Changes to a minibinder against a bacterial Tc1-like transposase DDE domain-containing protein

The target was a Tc1-like transposase DDE domain-containing protein from bacteria.

Target sequence: MGLDNVDVWFQDEARFGQQNTTTRLWAKRGSRPRAVKQQQFEYAYLFGSACPARGIGEALVVPWVNKDIMVEHLKQISAVTEKGRHAVVIMDGAGWHTDDIAEQFSNVSIIKLPPYSPELNPIEQVWSWLRQHYLANQSFTDYQDIVSKVCTAWNRFLERADRVTQKCTRDWIDLIS

Starting binder sequence: NENEELYRELLRFLEEVYRESKSERARKVAKFLIRILKKVGPREARILVSPGAKEEFLDIFGIDQ

In silico complex, binder last:
């Protein structure tokens, strides 16, 4: 088995959502009312990975980030990595990405990038595309609406394998060459 | 440490593949991984290979034990 059988995946997390502004009167006892701007945030997190050579991706949309969710995401990658192939996952080194997240996978290895290396991970261009093409000018009514719209956007991105390849392969070629 | 040793062995193998492989795909993967590893460096490299994947990883990347 050689490097011909390596699938390179780019992985990252992105946060989607909105600030829900609720204005409440802030009043001191015995004084005129004052407005208190109470900000409530509704967010969902997308764990997303793309394999540019195969033109595919895997994702989870979840309400928070943690190690167990990352392990579930890596299971998605492991499951689509065929027998005789090995996935090498390029991800950033977020503080909650502990060194044991790959321990249970026989066909997945991880290279964690140092901080501030966006030129080495093209997945940021995928996030930009999702925001520009499907999530721009959207408002969200609640958490479930965020999940629904983010899932739709991700699935629309994946509908064209050449788009997945182009968003990652162009950057891949520039970074390698 | 063990991670720094893995970094150095992996980089040596990837450079050999890039120089000598007849496979364009293998050369592209090698060139990309060389760039990643050189950006990361031997002291800050975090290459996570599970115990169950170690034999396959070493075989794929031509690393002798």
């Amino acid at each position: 088995m050689g490097l011909d059988n390596v699938d390179v995946w780019f992985q990252d997390e992105a946060r989607f959502g909105q600030q829900n502004t609720t204005t409440r009167l802030w009043a001191k006892r015995g004084s005129r009312p004052r407005a208190v701007k109470q900000q409530q945030f509704e967010y969902a997190y997308l764990f997303g990975s793309a394999c540019p050579a195969r033109g595919i991706g895997e994702a989870l949309v979840v309400p928070w980030v943690n190690k167990d969710i990352m392990v579930e995401h890596l299971k998605q990658i492991s499951a689509v990595t065929e027998k005789g192939r090995h996935a090498v996952v390029i991800m950033d080194g977020a503080g909650w990405h502990t060194d044991d997240i790959a321990e249970q996978f026989s066909n997945v290895s991880i290279i964690k990038l140092p901080p501030y290396s966006p030129e080495l991970n093209p997945i940021e261009q995928v996030w930009s595309w999702l925001r520009q093409h499907y999530l721009a000018n959207q408002s969200f009514t609640d958490y479930q609406d965020i999940v629904s719209k983010v899932c739709t956007a991700w699935n629309r991105f994946l509908e064209r394998a050449d788009r997945v390849t182009q968003k990652c392969t162009r950057d891949w070629i520039d970074l390698i060459s | 440490n063990e991670n720094e040793e893995l970094y150095r062995e992996l980089l040596r193998f990837l450079e050999e593949v890039y120089r000598e492989s007849k496979s364009e795909r293998a050369r592209k993967v090698a060139k990309f991984l060389i760039r990643i590893l050189k950006k990361v460096g031997p002291r800050e490299a975090r290459i996570l290979v599970s115990p169950g994947a170690k034999e396959e990883f070493l075989d794929i990347f031509g690393i002798d034990q």

All structures and binding outcomes described here, however believable, were computed rather than measured.

The first mutant, S50→K in a binder loop, scored below the starting design. The serine had rested against target E103 and hydrogen-bonded to the backbone of target F105, and with lysine the binder could not be placed reliably. Losing that bond may have mattered in this background. The starting design remained the running best.

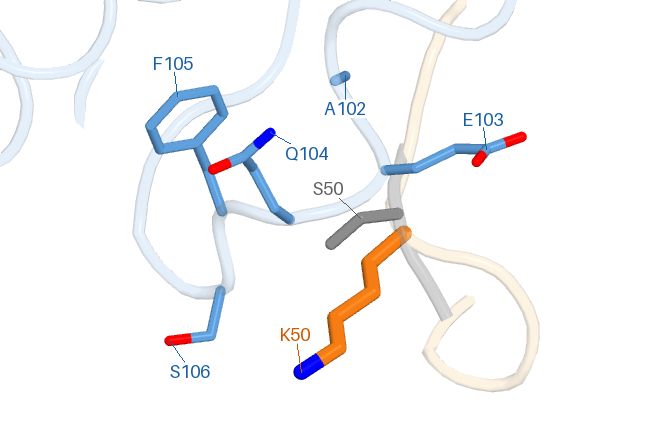
Binder S50→K near target E103, F105 and S106, with the old side chain gray, the new one orange and target residues blue. Dashes in these pictures mark polar contacts in a single prediction; the text follows the consensus of the predictions, so the two can differ.

Combining R35→K in helix 2, A53→K in a loop and E56→Q in helix 3 gave a mutant that scored far below the running best. Binder A53 had touched target S106, E56 had only grazed the target, and R35 had no steady partner. No dependable complex emerged. Lysine may have crowded the alanine's site, but the three effects could not be separated.

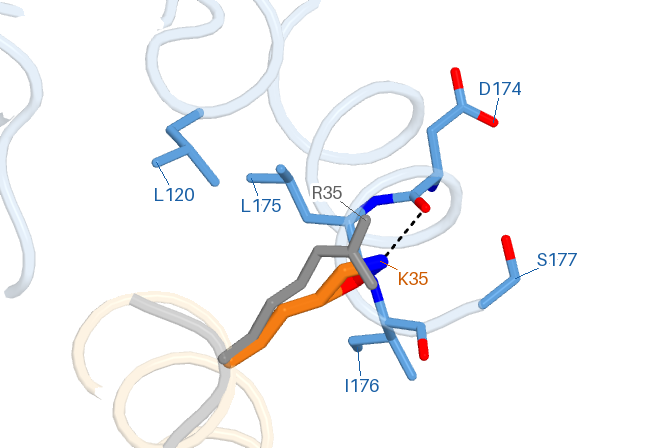
Binder R35→K with target L120, D174, L175 and I176.

With I36→L in helix 2, the binder scored above the running best. Isoleucine had lain against target L113 and L120, whereas leucine kept L113 and reached I90, I111 and W172. Leucine branches farther from the backbone, which probably let the same nonpolar bulk fit this hydrophobic patch better. Binder K39 also gained contact with target W172, and binder E44 with target P114. The change was carried forward.

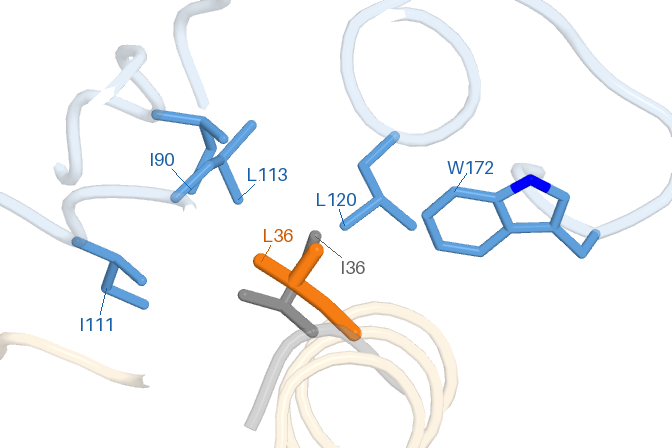
Binder I36→L among target I90, I111, L113, L120 and W172.

R46→E, in the binder's strand, scored below the new running best and was dropped. Arginine had formed a salt bridge with target D99. Glutamate kept the backbone hydrogen bond to target K112 and made a salt bridge with that lysine, but it also put a negative charge beside D99. The new pairing apparently did not make up for turning an attraction into a repulsion.

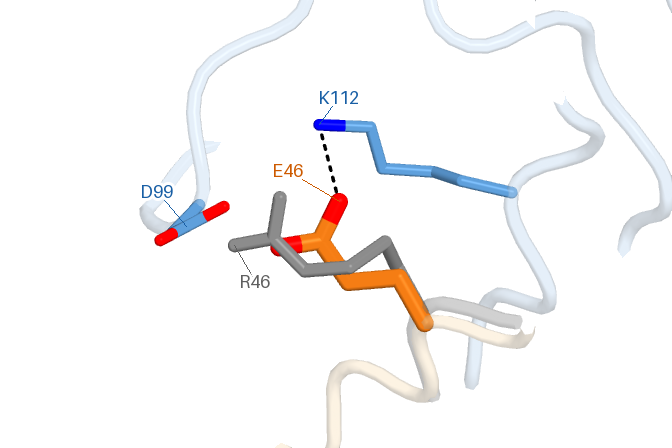
Binder R46→E beside target D99 and K112.

The helix 2 change V29→I scored about level with the running best. Both side chains sat against target L3 and V6, so the extra methyl group seemed to add little. A new hydrogen bond from binder D59 to the backbone of target M1 brought no evident gain, and valine stayed.

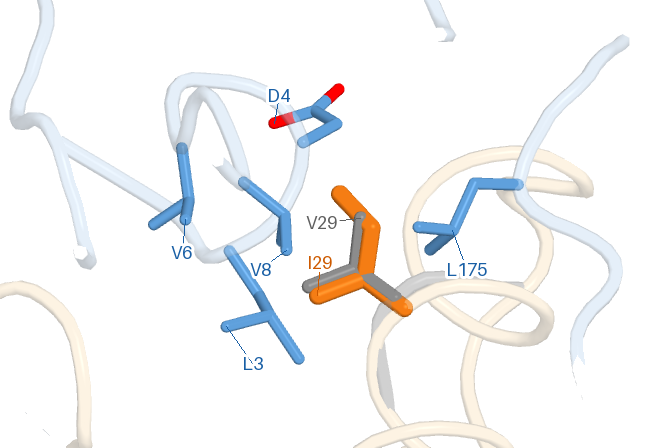
Binder V29→I with target L3, V6, V8 and L175.

A mutant carrying L14→Q in helix 1, K28→Y in helix 2 and E56→S in helix 3 scored far below the running best. Binder K28 had made a salt bridge with target D174 and a hydrogen bond to the backbone of target I176. Binder E56 had touched target M1, and binder L14 had brushed target L3. The mutant's placement was uncertain. Loss of the lysine's charge was a plausible cause, though it was not isolated here.

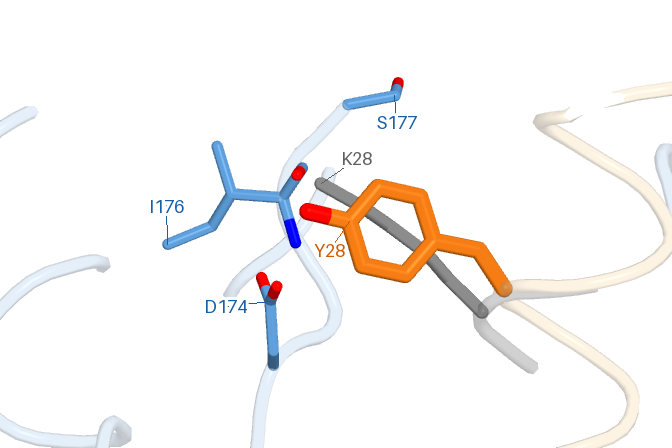
Binder K28→Y, overlaid on the earlier design's pose, near target D174, I176 and S177.

L36→E scored far below the running best. It exchanged the leucine nestled against target I90, I111, L113 and W172 for a carboxylate, and no trustworthy binding arrangement was predicted. The likely reason was the cost of stripping water from a charged group to set it among nonpolar side chains.

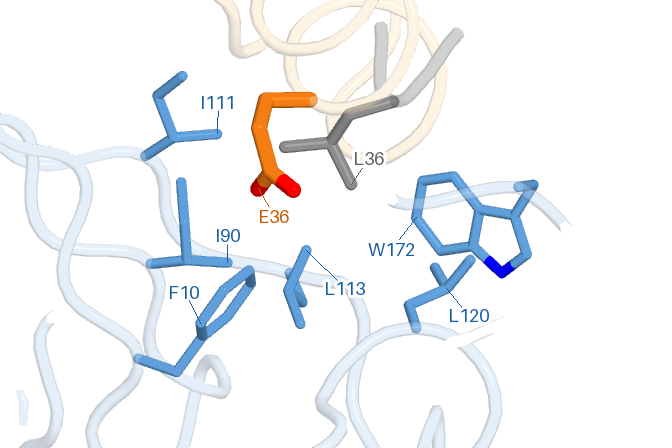
Binder L36→E, superimposed on the earlier design's pose, among target I90, I111, L113 and W172.

After F57→H in helix 3, the binder scored far below the running best. Phenylalanine had leaned on target S109, and the histidine mutant had no well-defined position on the target. That modest contact did not explain so large a drop, although a more polar ring might have disturbed the binder's own packing.

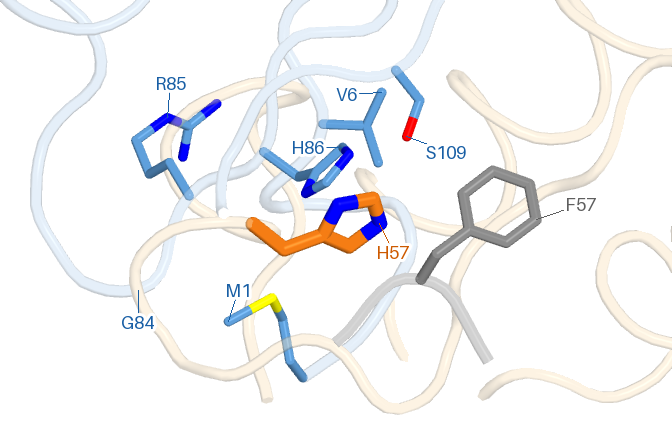
Binder F57→H, laid over the earlier design's pose, near target V6, H86 and S109.

R25→F, in helix 2, also scored far below the running best. Arginine had lain against target D4, close to the like charge of target R85. In the starting model it had also formed a salt bridge with target D7 and hydrogen bonds to the nearby backbone. Phenylalanine could offer none of these polar interactions, which may be why its complex was left uncertain.

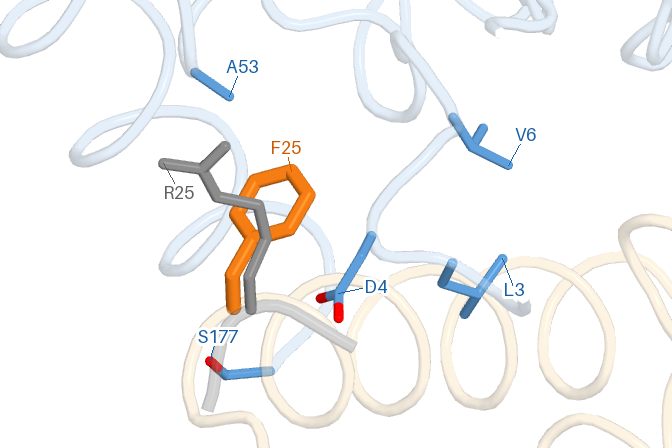
Binder R25→F with target L3, D4 and V6.

Together, K28→Q, A53→I and the helix 3 change I60→T scored far below the running best. They removed the charge that paired with target D174, added bulk beside target S106, and put a smaller, more polar residue where isoleucine had met target M1, L3 and H86. The prediction gave no reliable arrangement, and any of the three could have contributed.

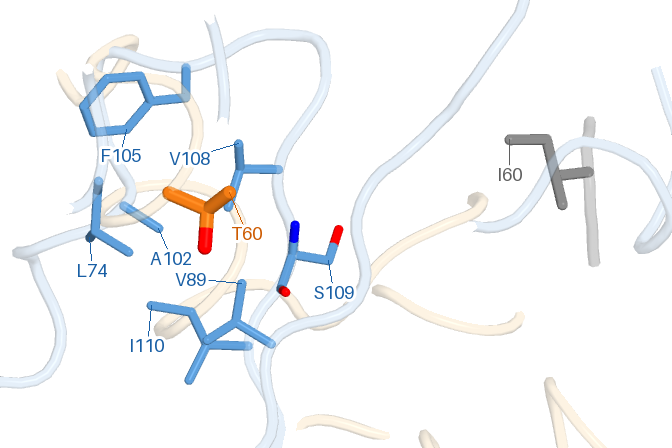
Binder I60→T, overlaid on the earlier design's pose, with target F105, V108, S109 and I110.

The single change R46→M scored far below the running best. Methionine kept a long side chain but could not form the salt bridge with target D99, and the binder was no longer placed with confidence. Glutamate, which had found a partner in target K112, had cost less, suggesting that this position benefited from a charge pairing and that length was not enough.

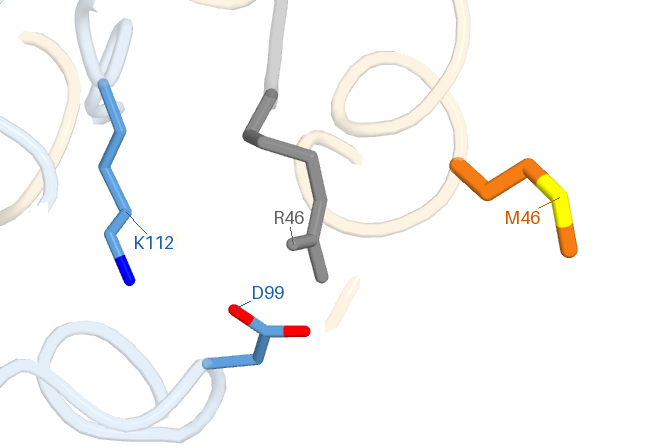
Binder R46→M, superimposed on the earlier design's pose, beside target D99 and K112.

A mutant carrying L10→M in helix 1, S50→K and I60→L scored above the running best. Binder I60 had touched target M1, L3 and H86, whereas L60 lay against V6 and H86 and made a backbone-to-backbone hydrogen bond with L3. Binder M10 just reached target I111, where L10 had had no steady contact. Binder K50 gave up the hydrogen bond to target F105 and only skimmed that loop, while neighboring P51 gained contact with target E103. Packing was lost between binder K28 and target I176, binder V29 and target V6, and binder A53 and target S106.

The new backbone bond offered a plausible explanation, but no mutant isolated I60→L. S50→K had been unfavorable alone in the starting design, so its effect either depended on its surroundings or was outweighed here. All three changes joined L36 in the running best.

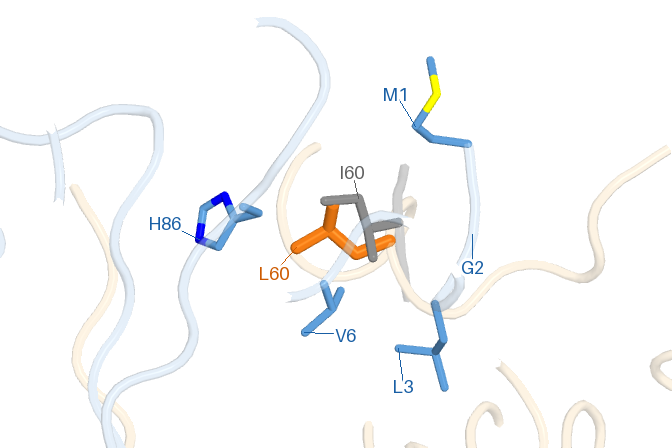
Binder I60→L with target M1, G2, L3, V6 and H86.

Against this running best, K28→T scored far below. Threonine, short and uncharged, could not reproduce the salt bridge with target D174 and probably could not reach the backbone of target I176. No dependable complex was predicted. Made alone, this change supported the earlier suspicion that the lysine mattered.

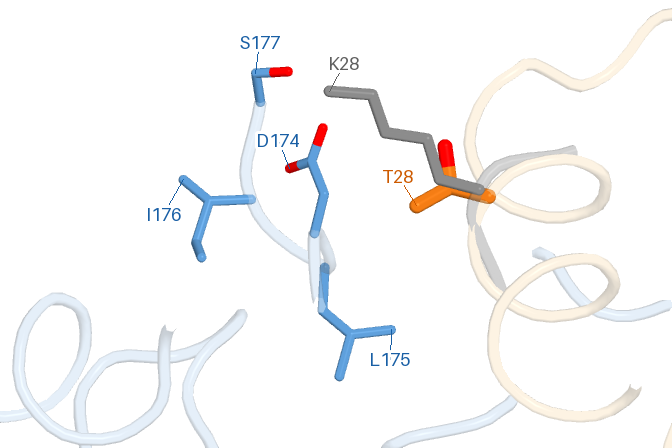
Binder K28→T, laid over the earlier design's pose, near target D174, L175 and I176.

The combination of V29→N, L36→E and the helix 3 change F61→L scored far below the running best. Binder V29 and F61 had both pressed on target L3, and binder L36 on target I90, I111 and W172. The mutant's contacts could not be assigned. Since L36→E had already been very costly alone, the result said little about the other two changes.

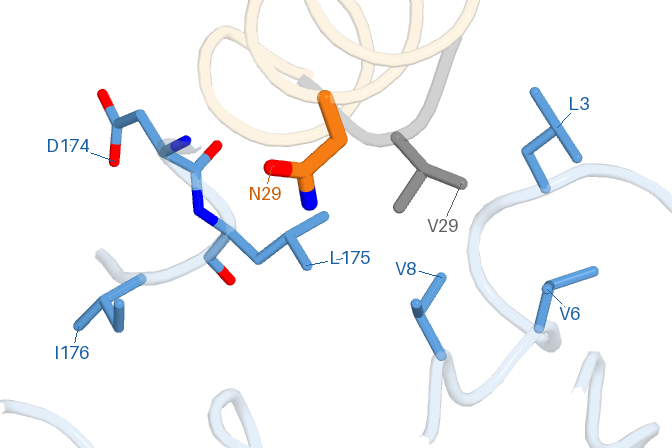
Binder V29→N, overlaid on the earlier design's pose, near target L3, V6 and V8.

With R25→K, L48→A in the strand and D64→S near the C terminus, the binder scored far below the running best. Binder R25 had paired with target D7 and hydrogen-bonded to the backbone of target D4 and V6. Binder L48 had covered target D99, I101, I110 and K112. The mutant's position was uncertain, but losing the leucine's bulk or the arginine's branched hydrogen-bonding tip may have outweighed any relief from removing the charge of binder D64 near target D4.

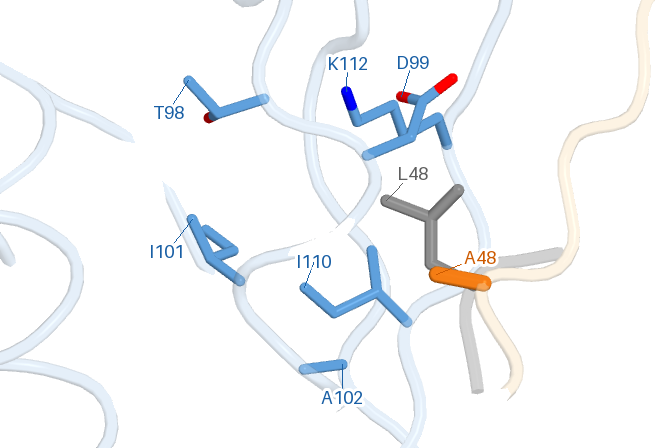
Binder L48→A among target D99, I101, I110 and K112.

The mutant L36→I, K50→S, L60→I scored far below the running best. Binder S50 regained its hydrogen bond to target F105, but I36 moved from target I90, I111 and W172 back to L113 and L120, and binder I60 lacked the backbone bond to target L3. This was the starting sequence with only L10→M retained, so the methionine alone could not account for the gains.

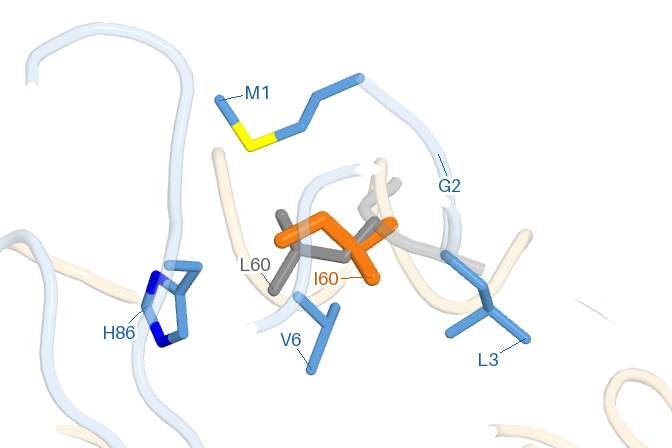
Binder L60→I with target M1, G2, L3, V6 and H86.

The best design overall carried L10→M, I36→L, S50→K and I60→L. It scored far above the starting design, and its interface was predicted with confidence.

Final binder sequence: NENEELYREMLRFLEEVYRESKSERARKVAKFLIRLLKKVGPREARILVKPGAKEEFLDLFGIDQ

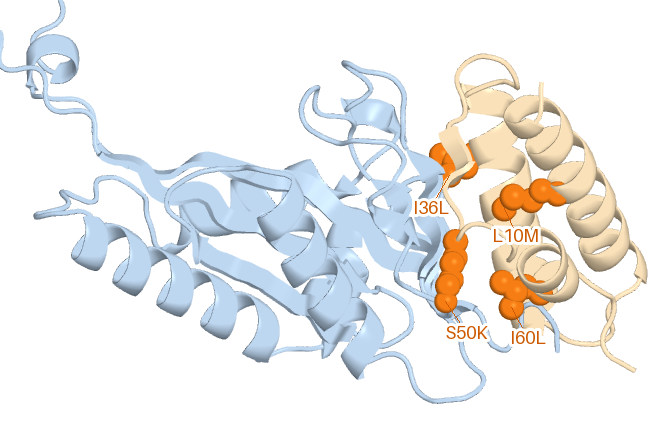
The whole final complex, with the target pale blue, the binder pale orange and the side chains that differ from the start as orange spheres.

The predictions favored a nonpolar center on binder helix 2, with leucine rather than isoleucine at position 36 against target I90, I111 and W172. Binder F32, never varied, lay alongside on target V8, F10 and W172, and either valine or isoleucine served at binder position 29. The binder's strand paired through its backbone with target I110 and K112, with L48 supplying bulk. On helix 3, the predictions preferred phenylalanine to histidine at position 57, and the best design set L60 and F61 against the target's N-terminal segment, though positions 48, 60 and 61 were changed only in combinations.

Around that center, the predictions favored long, positively charged binder side chains facing target aspartates: R25 near D4 and D7, K28 at D174, and R46 at D99. The changes to avoid for predicted binding were removing those charges, reversing the one at position 46, and putting a charge into the hydrophobic patch at position 36.